Scientist: The target is shikimate kinase from Flavobacteriaceae: MKIVLIGYMGSGKSSVGNKLAEVLKIPFKDMDAEIEKNEGISISKIFSEKGEIYFRKVENRVLKKILTQSEAFVLATGGGTPCYGDSMDFILEQDDVVTVYLKTPLEVLTMRLFSEKENRPLLTHLKTEEDLNDFIRKHLFERGFYYNQSEMIIDVGSEKIVKTVEKILLKLF

The starting binder is a 66-residue minibinder: NREELIREYKKLMKRAAELFEIIQKIYKQAQESGSEEAIKELSIFLQLQERIFERIEALRRALEEN

This is the structural model for those sequences.
Amino acid sequence: MKIVLIGYMGSGKSSVGNKLAEVLKIPFKDMDAEIEKNEGISISKIFSEKGEIYFRKVENRVLKKILTQSEAFVLATGGGTPCYGDSMDFILEQDDVVTVYLKTPLEVLTMRLFSEKENRPLLTHLKTEEDLNDFIRKHLFERGFYYNQSEMIIDVGSEKIVKTVEKILLKLF
Amino acid sequence: NREELIREYKKLMKRAAELFEIIQKIYKQAQESGSEEAIKELSIFLQLQERIFERIEALRRALEEN
């Protein structure tokens, strides 16, 4: 069983994914970490030196390499991972993959990302929570087409991670 | 539709087998540690196992009525 966590940045994919993997007694994998391992440089350096088109090609290739492995794992994807090329179609075609969209309310995403915006190049120019909220709303509208194709959609609030993991377990079993 | 019921039944049977393997790992950990946390974790997963078996049985009955 491979569990692929999907959702916008700030939705908690890594923290929920880590706890879920621990509970299921299987490894945790992070898409950004796997890309960096494959390329030998950071995500930000790939973007700045090689560009987004190159990054999306590498992302697609690394995703397919991971998902064709025989082992079970939990994979946290990047916010854009399902949104480019044939990546979402490929994920959905794998018989042993369960897709889980962590659907986080816009207000919760805005609050989390506003406190972290200086560390995220796409967000640093957005000066108020209202500007960030509007940006996220439009960006999420575009990406929602892909996210909502997930087999499992988990509504996530400001609750503790263990509650989100419990929701996932109840839908799995 | 019958085809959808068959697909869901097969999916849940596979998940039940995977859950059984997880329960064996949890049971071993509970035996080795003896901790209240490990025993509580085992209890939660045994409840999940009961739940999925009830869902499988409901699908089996629905398929038989067809």

Where do they meet?

Colleague: Two binder helices cover the target's last residue, Phe173, and its neighbors Leu169, Leu170 and Leu172. Nearby lie the target's Met1, Val23, Leu24, Lys25, Asp95 and Glu151. All the structures and binding effects we discuss are calculated, not measured. Each mutant is compared with the template, the best design so far.

Scientist: Take Leu48→Tyr with Ile52→Tyr, in the binder's second helix. Leu48 rests against target Leu169 and Phe173, while Ile52 touches Phe173 and shares a backbone hydrogen bond with it. What happens?

Colleague: Predicted affinity decreases sharply, and no reliable complex emerges. Two bulky rings may crowd Phe173, though their effects can't be separated.

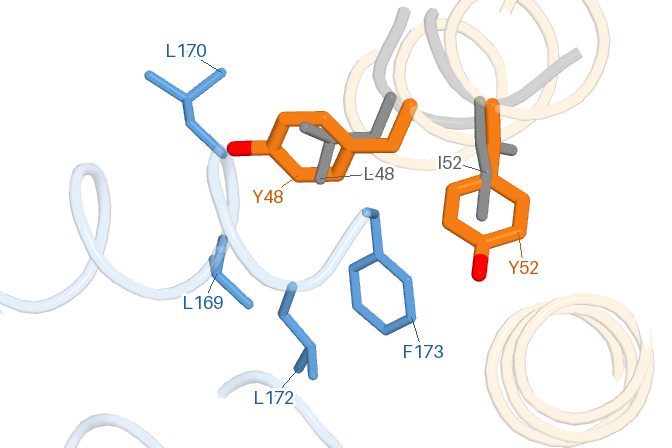
Binder Leu48→Tyr and Ile52→Tyr near target Leu169, Leu170, Leu172 and Phe173, with old side chains gray, new ones orange and target residues blue. These views use one predicted model apiece and draw its polar contacts as dashes; the text goes by what most predictions agree on, which may be fewer bonds.

Scientist: What about Lys11→Glu with Ile52→Gln? Lys11, in the first helix, forms a salt bridge with target Glu151, and Ile52 sits against Phe173.

Colleague: This mutant is predicted to bind much more weakly. Glu11 brings a negative charge close to Glu151, and Gln52 only grazes Phe173. Binder Lys14 gains a hydrogen bond to target Asp95, but Arg15 and Arg51 lose packing. Both charge repulsion and lost nonpolar contact could contribute.

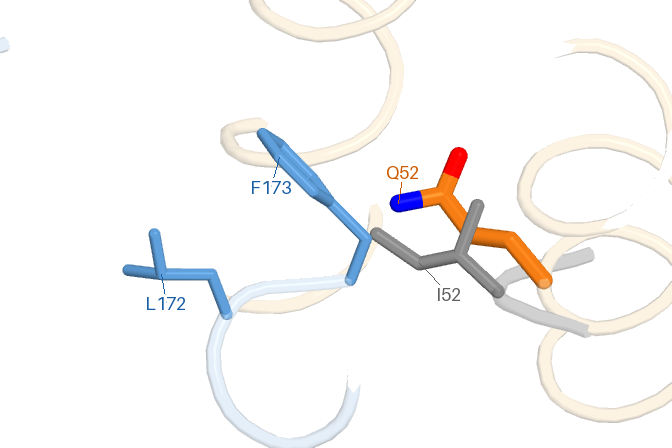
Binder Ile52→Gln beside target Leu172 and Phe173.

Scientist: The binder's Lys25 lies against the target's own Lys25. How does Lys25→Leu in the binder fare?

Colleague: Predicted affinity is essentially unchanged, so the template stays. Leucine keeps the contact, while binder Gln29 loses its hydrogen bond to that target lysine. Either side chain's carbons apparently serve here.

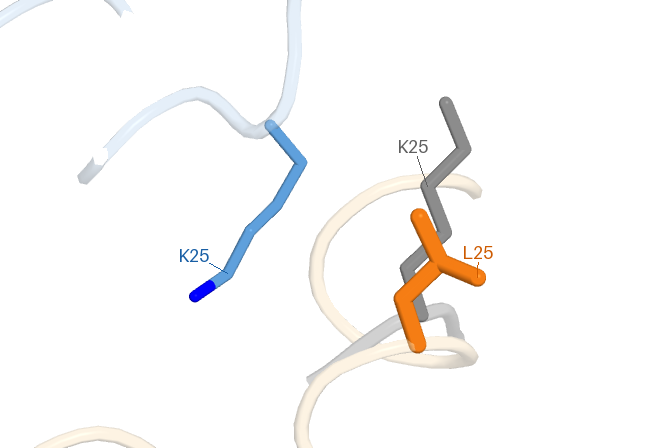
Binder Lys25→Leu beside target Lys25.

Scientist: And Ile44→Tyr? That second-helix isoleucine has no consistent contact with the target.

Colleague: The mutant is predicted to bind more tightly and becomes the template. Tyr44 reaches Leu169 in the target's last helix. The longer side chain probably covers nonpolar surface that isoleucine cannot reach.

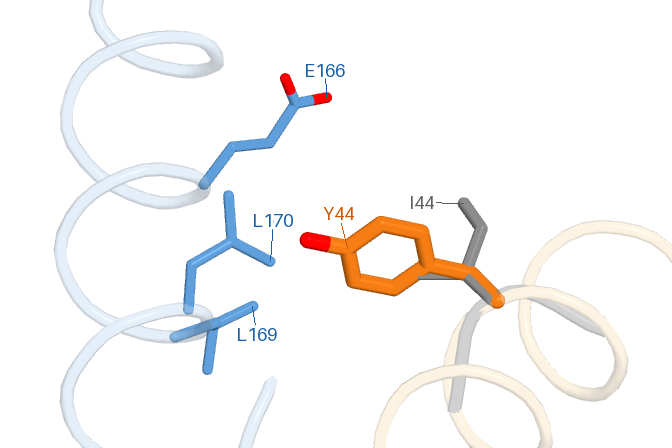
Binder Ile44→Tyr near target Glu166, Leu169 and Leu170.

Scientist: Binder Leu19 and Ile52 contact Phe173 from different helices. What do Leu19→Phe and Ile52→Phe do together?

Colleague: Predicted affinity decreases. Both rings touch Phe173, and binder Arg15 gains contacts with target Met1 and Leu172. However, position 52 loses its backbone hydrogen bond, and binder Arg51 no longer leans on Phe173. The added bulk may shift how that residue sits between the helices.

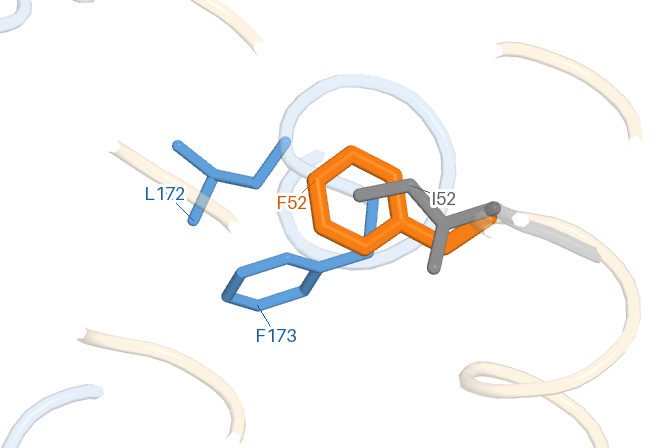
Binder Ile52→Phe beside target Leu172 and Phe173.

Scientist: Glu18, in the first helix, touches target Met1 and hydrogen-bonds to its backbone. What comes of Glu18→Ala?

Colleague: Predicted affinity increases, and this is the new template. Alanine still touches Met1, without the hydrogen bond. The contacts alone don't explain the gain. Perhaps it helps that alanine favors a helix and leaves no charge to bury.

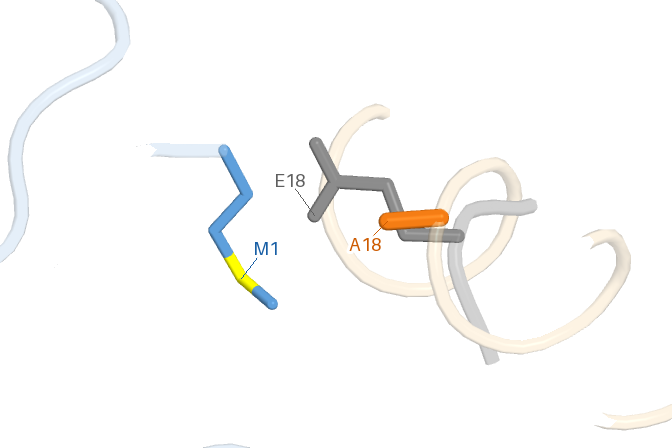
Binder Glu18→Ala beside target Met1.

Scientist: Consider Lys11→Arg with Ile52→Leu. Lys11 both lies against Glu151 and pairs with its charge, and Ile52 has its packing and backbone bond with Phe173.

Colleague: The pair is predicted to bind more weakly. Arg11 keeps the salt bridge but not the packing, Leu52 keeps the packing but not the bond, and binder Arg55 stops resting on Phe173. Small differences in shape may matter, but neither substitution can be singled out.

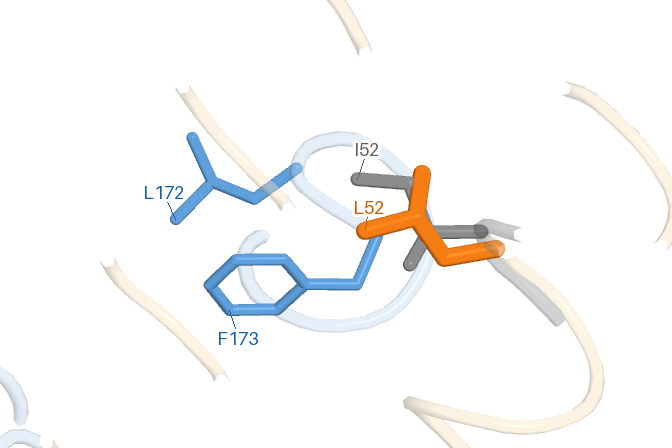
Binder Ile52→Leu beside target Leu172 and Phe173.

Scientist: How about Leu12→Met with Ile22→Glu? In the first helix, Leu12 just brushes target Leu172, and Ile22 sits against target Leu24.

Colleague: There is a large decrease in predicted affinity, with no dependable binding arrangement. A charge next to Leu24 could be costly, although the methionine may also play a part.

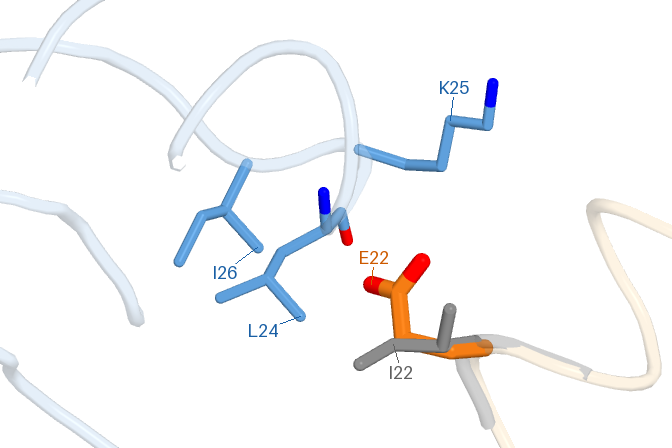
Binder Ile22→Glu, overlaid on the template's pose, near target Leu24, Lys25 and Ile26.

Scientist: And Leu19→Val with Glu41→Tyr? Leu19 touches Phe173, while Glu41, in the second helix, forms a salt bridge with target Lys25.

Colleague: This one is predicted to bind far more weakly, and its placement is uncertain. Valine is shorter and less suited to a helix, and tyrosine cannot form the salt bridge. Either could be responsible.

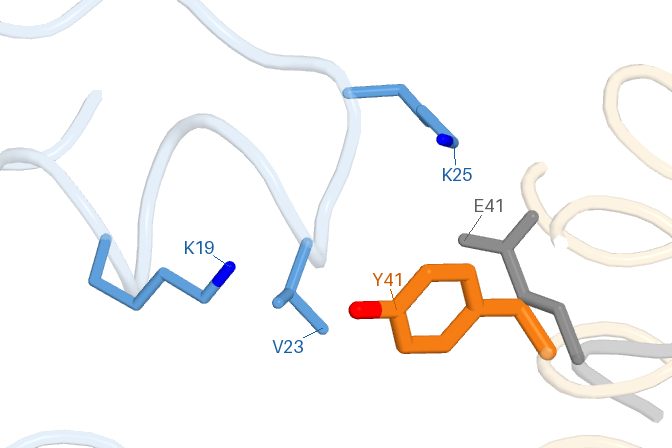
Binder Glu41→Tyr, overlaid on the template's pose, near target Lys19, Val23 and Lys25.

Scientist: Binder Arg15 lies along target Val98, Leu172 and Phe173 and pairs with Glu151. Binder Ile26 touches target Lys25. What follows from Arg15→Ser with Ile26→Gln?

Colleague: Predicted affinity decreases greatly. Ser15 still touches Phe173 and hydrogen-bonds to the Leu172 backbone. Gln26 keeps its contact and adds a bond to the backbone of target Val23. But the salt bridge from position 15 is gone, as are Ile52's backbone bond and Arg55's packing on Phe173. The new contacts seemingly cannot make up for those losses.

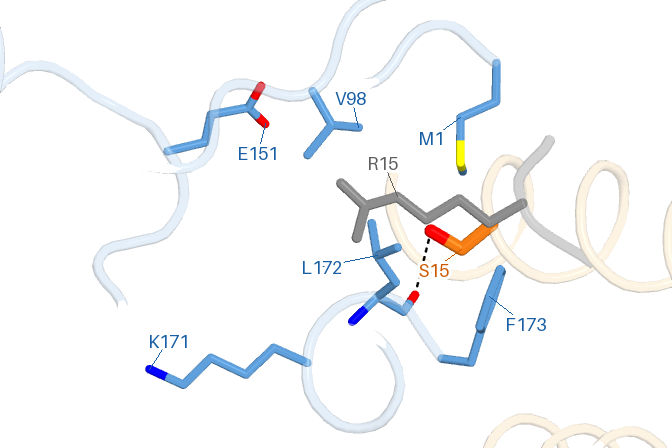
Binder Arg15→Ser among target Met1, Val98, Glu151, Lys171, Leu172 and Phe173.

Scientist: What does Leu19→Phe do alone, replacing the leucine against Phe173?

Colleague: The mutant is predicted to bind much more weakly. The ring reaches target Met1 and Leu172 as well as Phe173, and binder Lys14 and Phe45 gain contacts, yet Arg15 loses its contact with Phe173. A ring here probably disturbs the close fit, so more contacts need not mean tighter predicted binding.

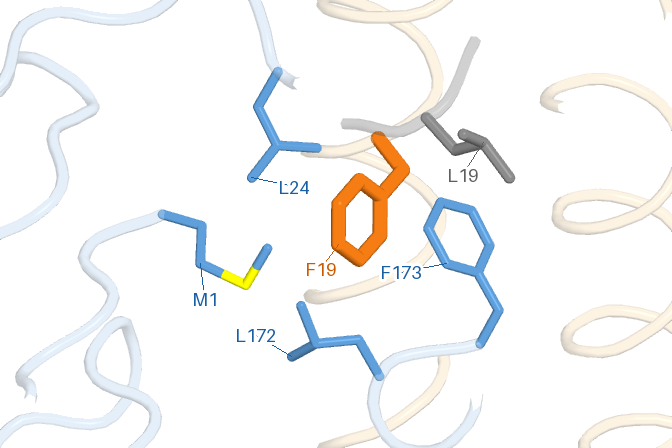
Binder Leu19→Phe among target Met1, Leu24, Leu172 and Phe173.

Scientist: Then Ala18→Gly with Leu48→Pro? In this template Ala18 touches Met1, and Leu48 touches Phe173.

Colleague: Predicted affinity decreases steeply, and the complex has no trustworthy pose. Glycine tends to loosen a helix and proline interrupts its backbone hydrogen bonding, so both binder helices may suffer.

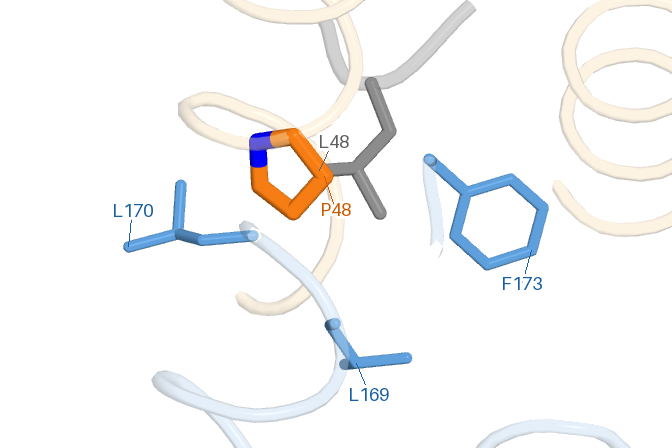
Binder Leu48→Pro near target Leu169, Leu170 and Phe173.

Scientist: And Leu48→Ser alone, at that same contact with Phe173?

Colleague: It is predicted to bind far more weakly. Serine hardly reaches Phe173. Binder Arg51 and Arg55 lose their hydrogen bonds to the backbones of target Leu170 and Phe173, respectively, although Arg15 gains one to target Lys171. Leucine's nonpolar bulk likely seats the second helix so that its arginines line up.

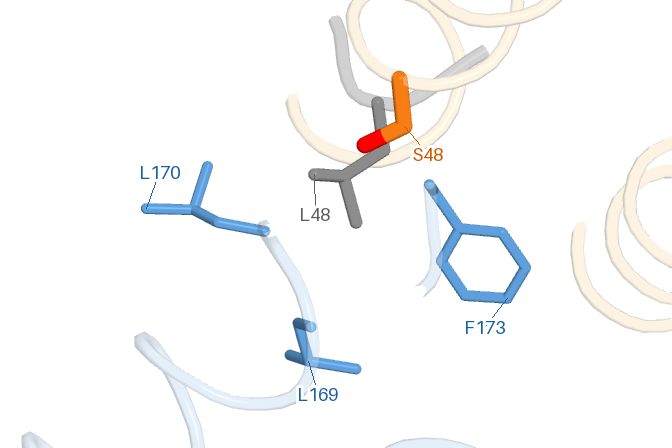
Binder Leu48→Ser near target Leu169, Leu170 and Phe173.

Scientist: What about Lys14→Arg with Ile22→Thr, both in the first helix? Lys14 scarcely meets target Asp95, and Ile22 rests on Leu24.

Colleague: Together they are predicted to bind more tightly, and the template takes both. Arg14 lies against Asp95 and hydrogen-bonds to its backbone. Thr22 keeps the Leu24 contact and adds a bond to that residue's backbone, while Arg15 now touches Met1. Threonine is branched like isoleucine but carries a hydroxyl, which may let it do both jobs. The credit belongs to the pair.

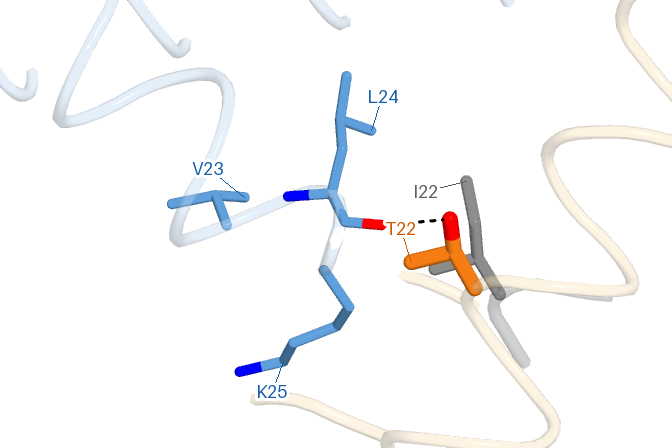
Binder Ile22→Thr near target Val23, Leu24 and Lys25.

Scientist: Arg15 now touches Met1, Val98, Leu172 and Phe173, pairs with Glu151 and bonds to the Leu172 backbone. What does Arg15→Asn do?

Colleague: Predicted affinity decreases. Asparagine keeps the backbone bond and touches Leu172 and Phe173, but loses Met1, Val98 and the salt bridge. Arg14 also stops packing against Asp95. As the serine mutant suggests too, this position seems to need arginine's length and charge.

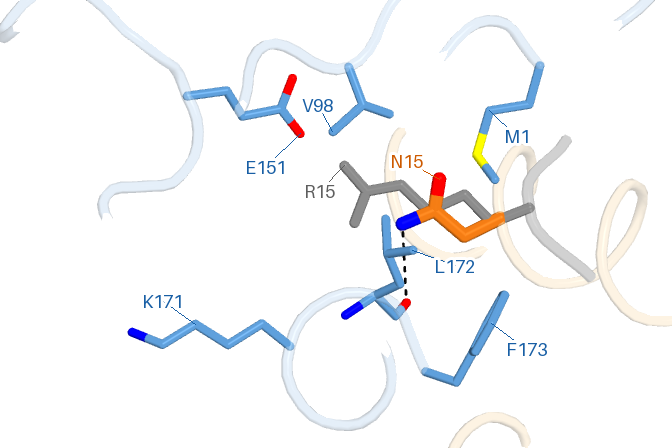
Binder Arg15→Asn among target Met1, Val98, Glu151, Lys171, Leu172 and Phe173.

Scientist: And Tyr27→Lys with Ile52→Leu? Tyr27, in the first helix, makes no lasting target contact, and Ile52 still packs and bonds with Phe173.

Colleague: Predicted affinity holds about level, and the template is retained. Lys27 makes no regular contact either, and Leu52 keeps both interactions, though Arg15 loses Met1 and Arg51 loses its packing on Leu170. Leucine thus appears tolerable at 52 in this setting, so it may not explain the earlier result with Arg11.

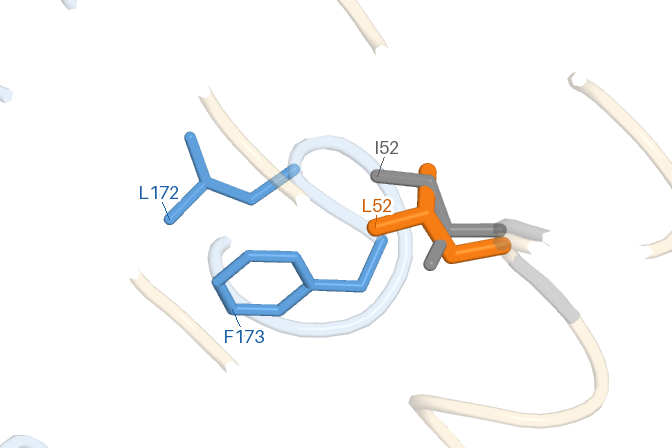
Binder Ile52→Leu next to target Leu172 and Phe173.

Scientist: Which design comes out best overall?

Colleague: The one carrying Lys14→Arg, Glu18→Ala, Ile22→Thr and Ile44→Tyr: NREELIREYKKLMRRAAALFETIQKIYKQAQESGSEEAIKELSYFLQLQERIFERIEALRRALEEN

It is predicted to bind much more tightly than the start, and its interface is modelled with confidence. Tyr44's contact with Leu169 is not a steady feature of this final complex, so that explanation remains tentative.

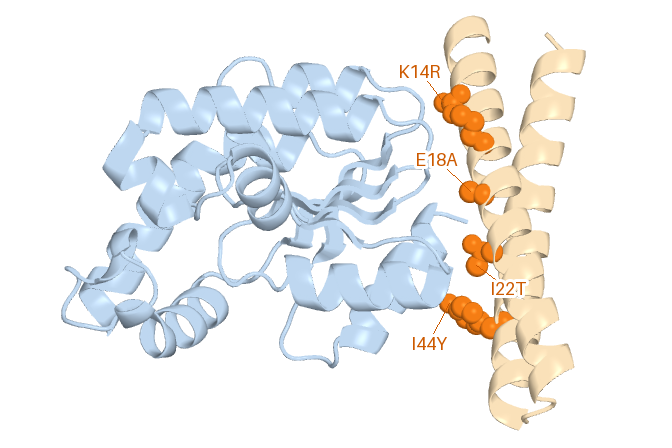
The whole final complex, with the target pale blue, the binder pale orange and side chains that differ from the start as orange spheres.

Scientist: So what does this target want from a binder?

Colleague: The predictions favor medium-sized aliphatic side chains around target Phe173: leucine at binder positions 19 and 48, and isoleucine or perhaps leucine at 52. Binder Arg51 and Arg55 hydrogen-bond to the backbone at the target's end. Long, positive Arg15 spans nonpolar surface to reach target Glu151, which also pairs with binder Lys11.

Around that core, they favor alanine at 18, tyrosine at 44, and Arg14 together with Thr22 for backbone hydrogen bonds. Binder Glu41 supplies a countercharge for target Lys25, while binder positions 25 and 27 appear tolerant.

They disfavor phenylalanine at 19, serine at 48 and a short, neutral residue at 15. On the less certain evidence of paired substitutions, they also argue against rings at 48 or 52, negative charge facing target Glu151 or Leu24, and helix-breaking residues at the interface.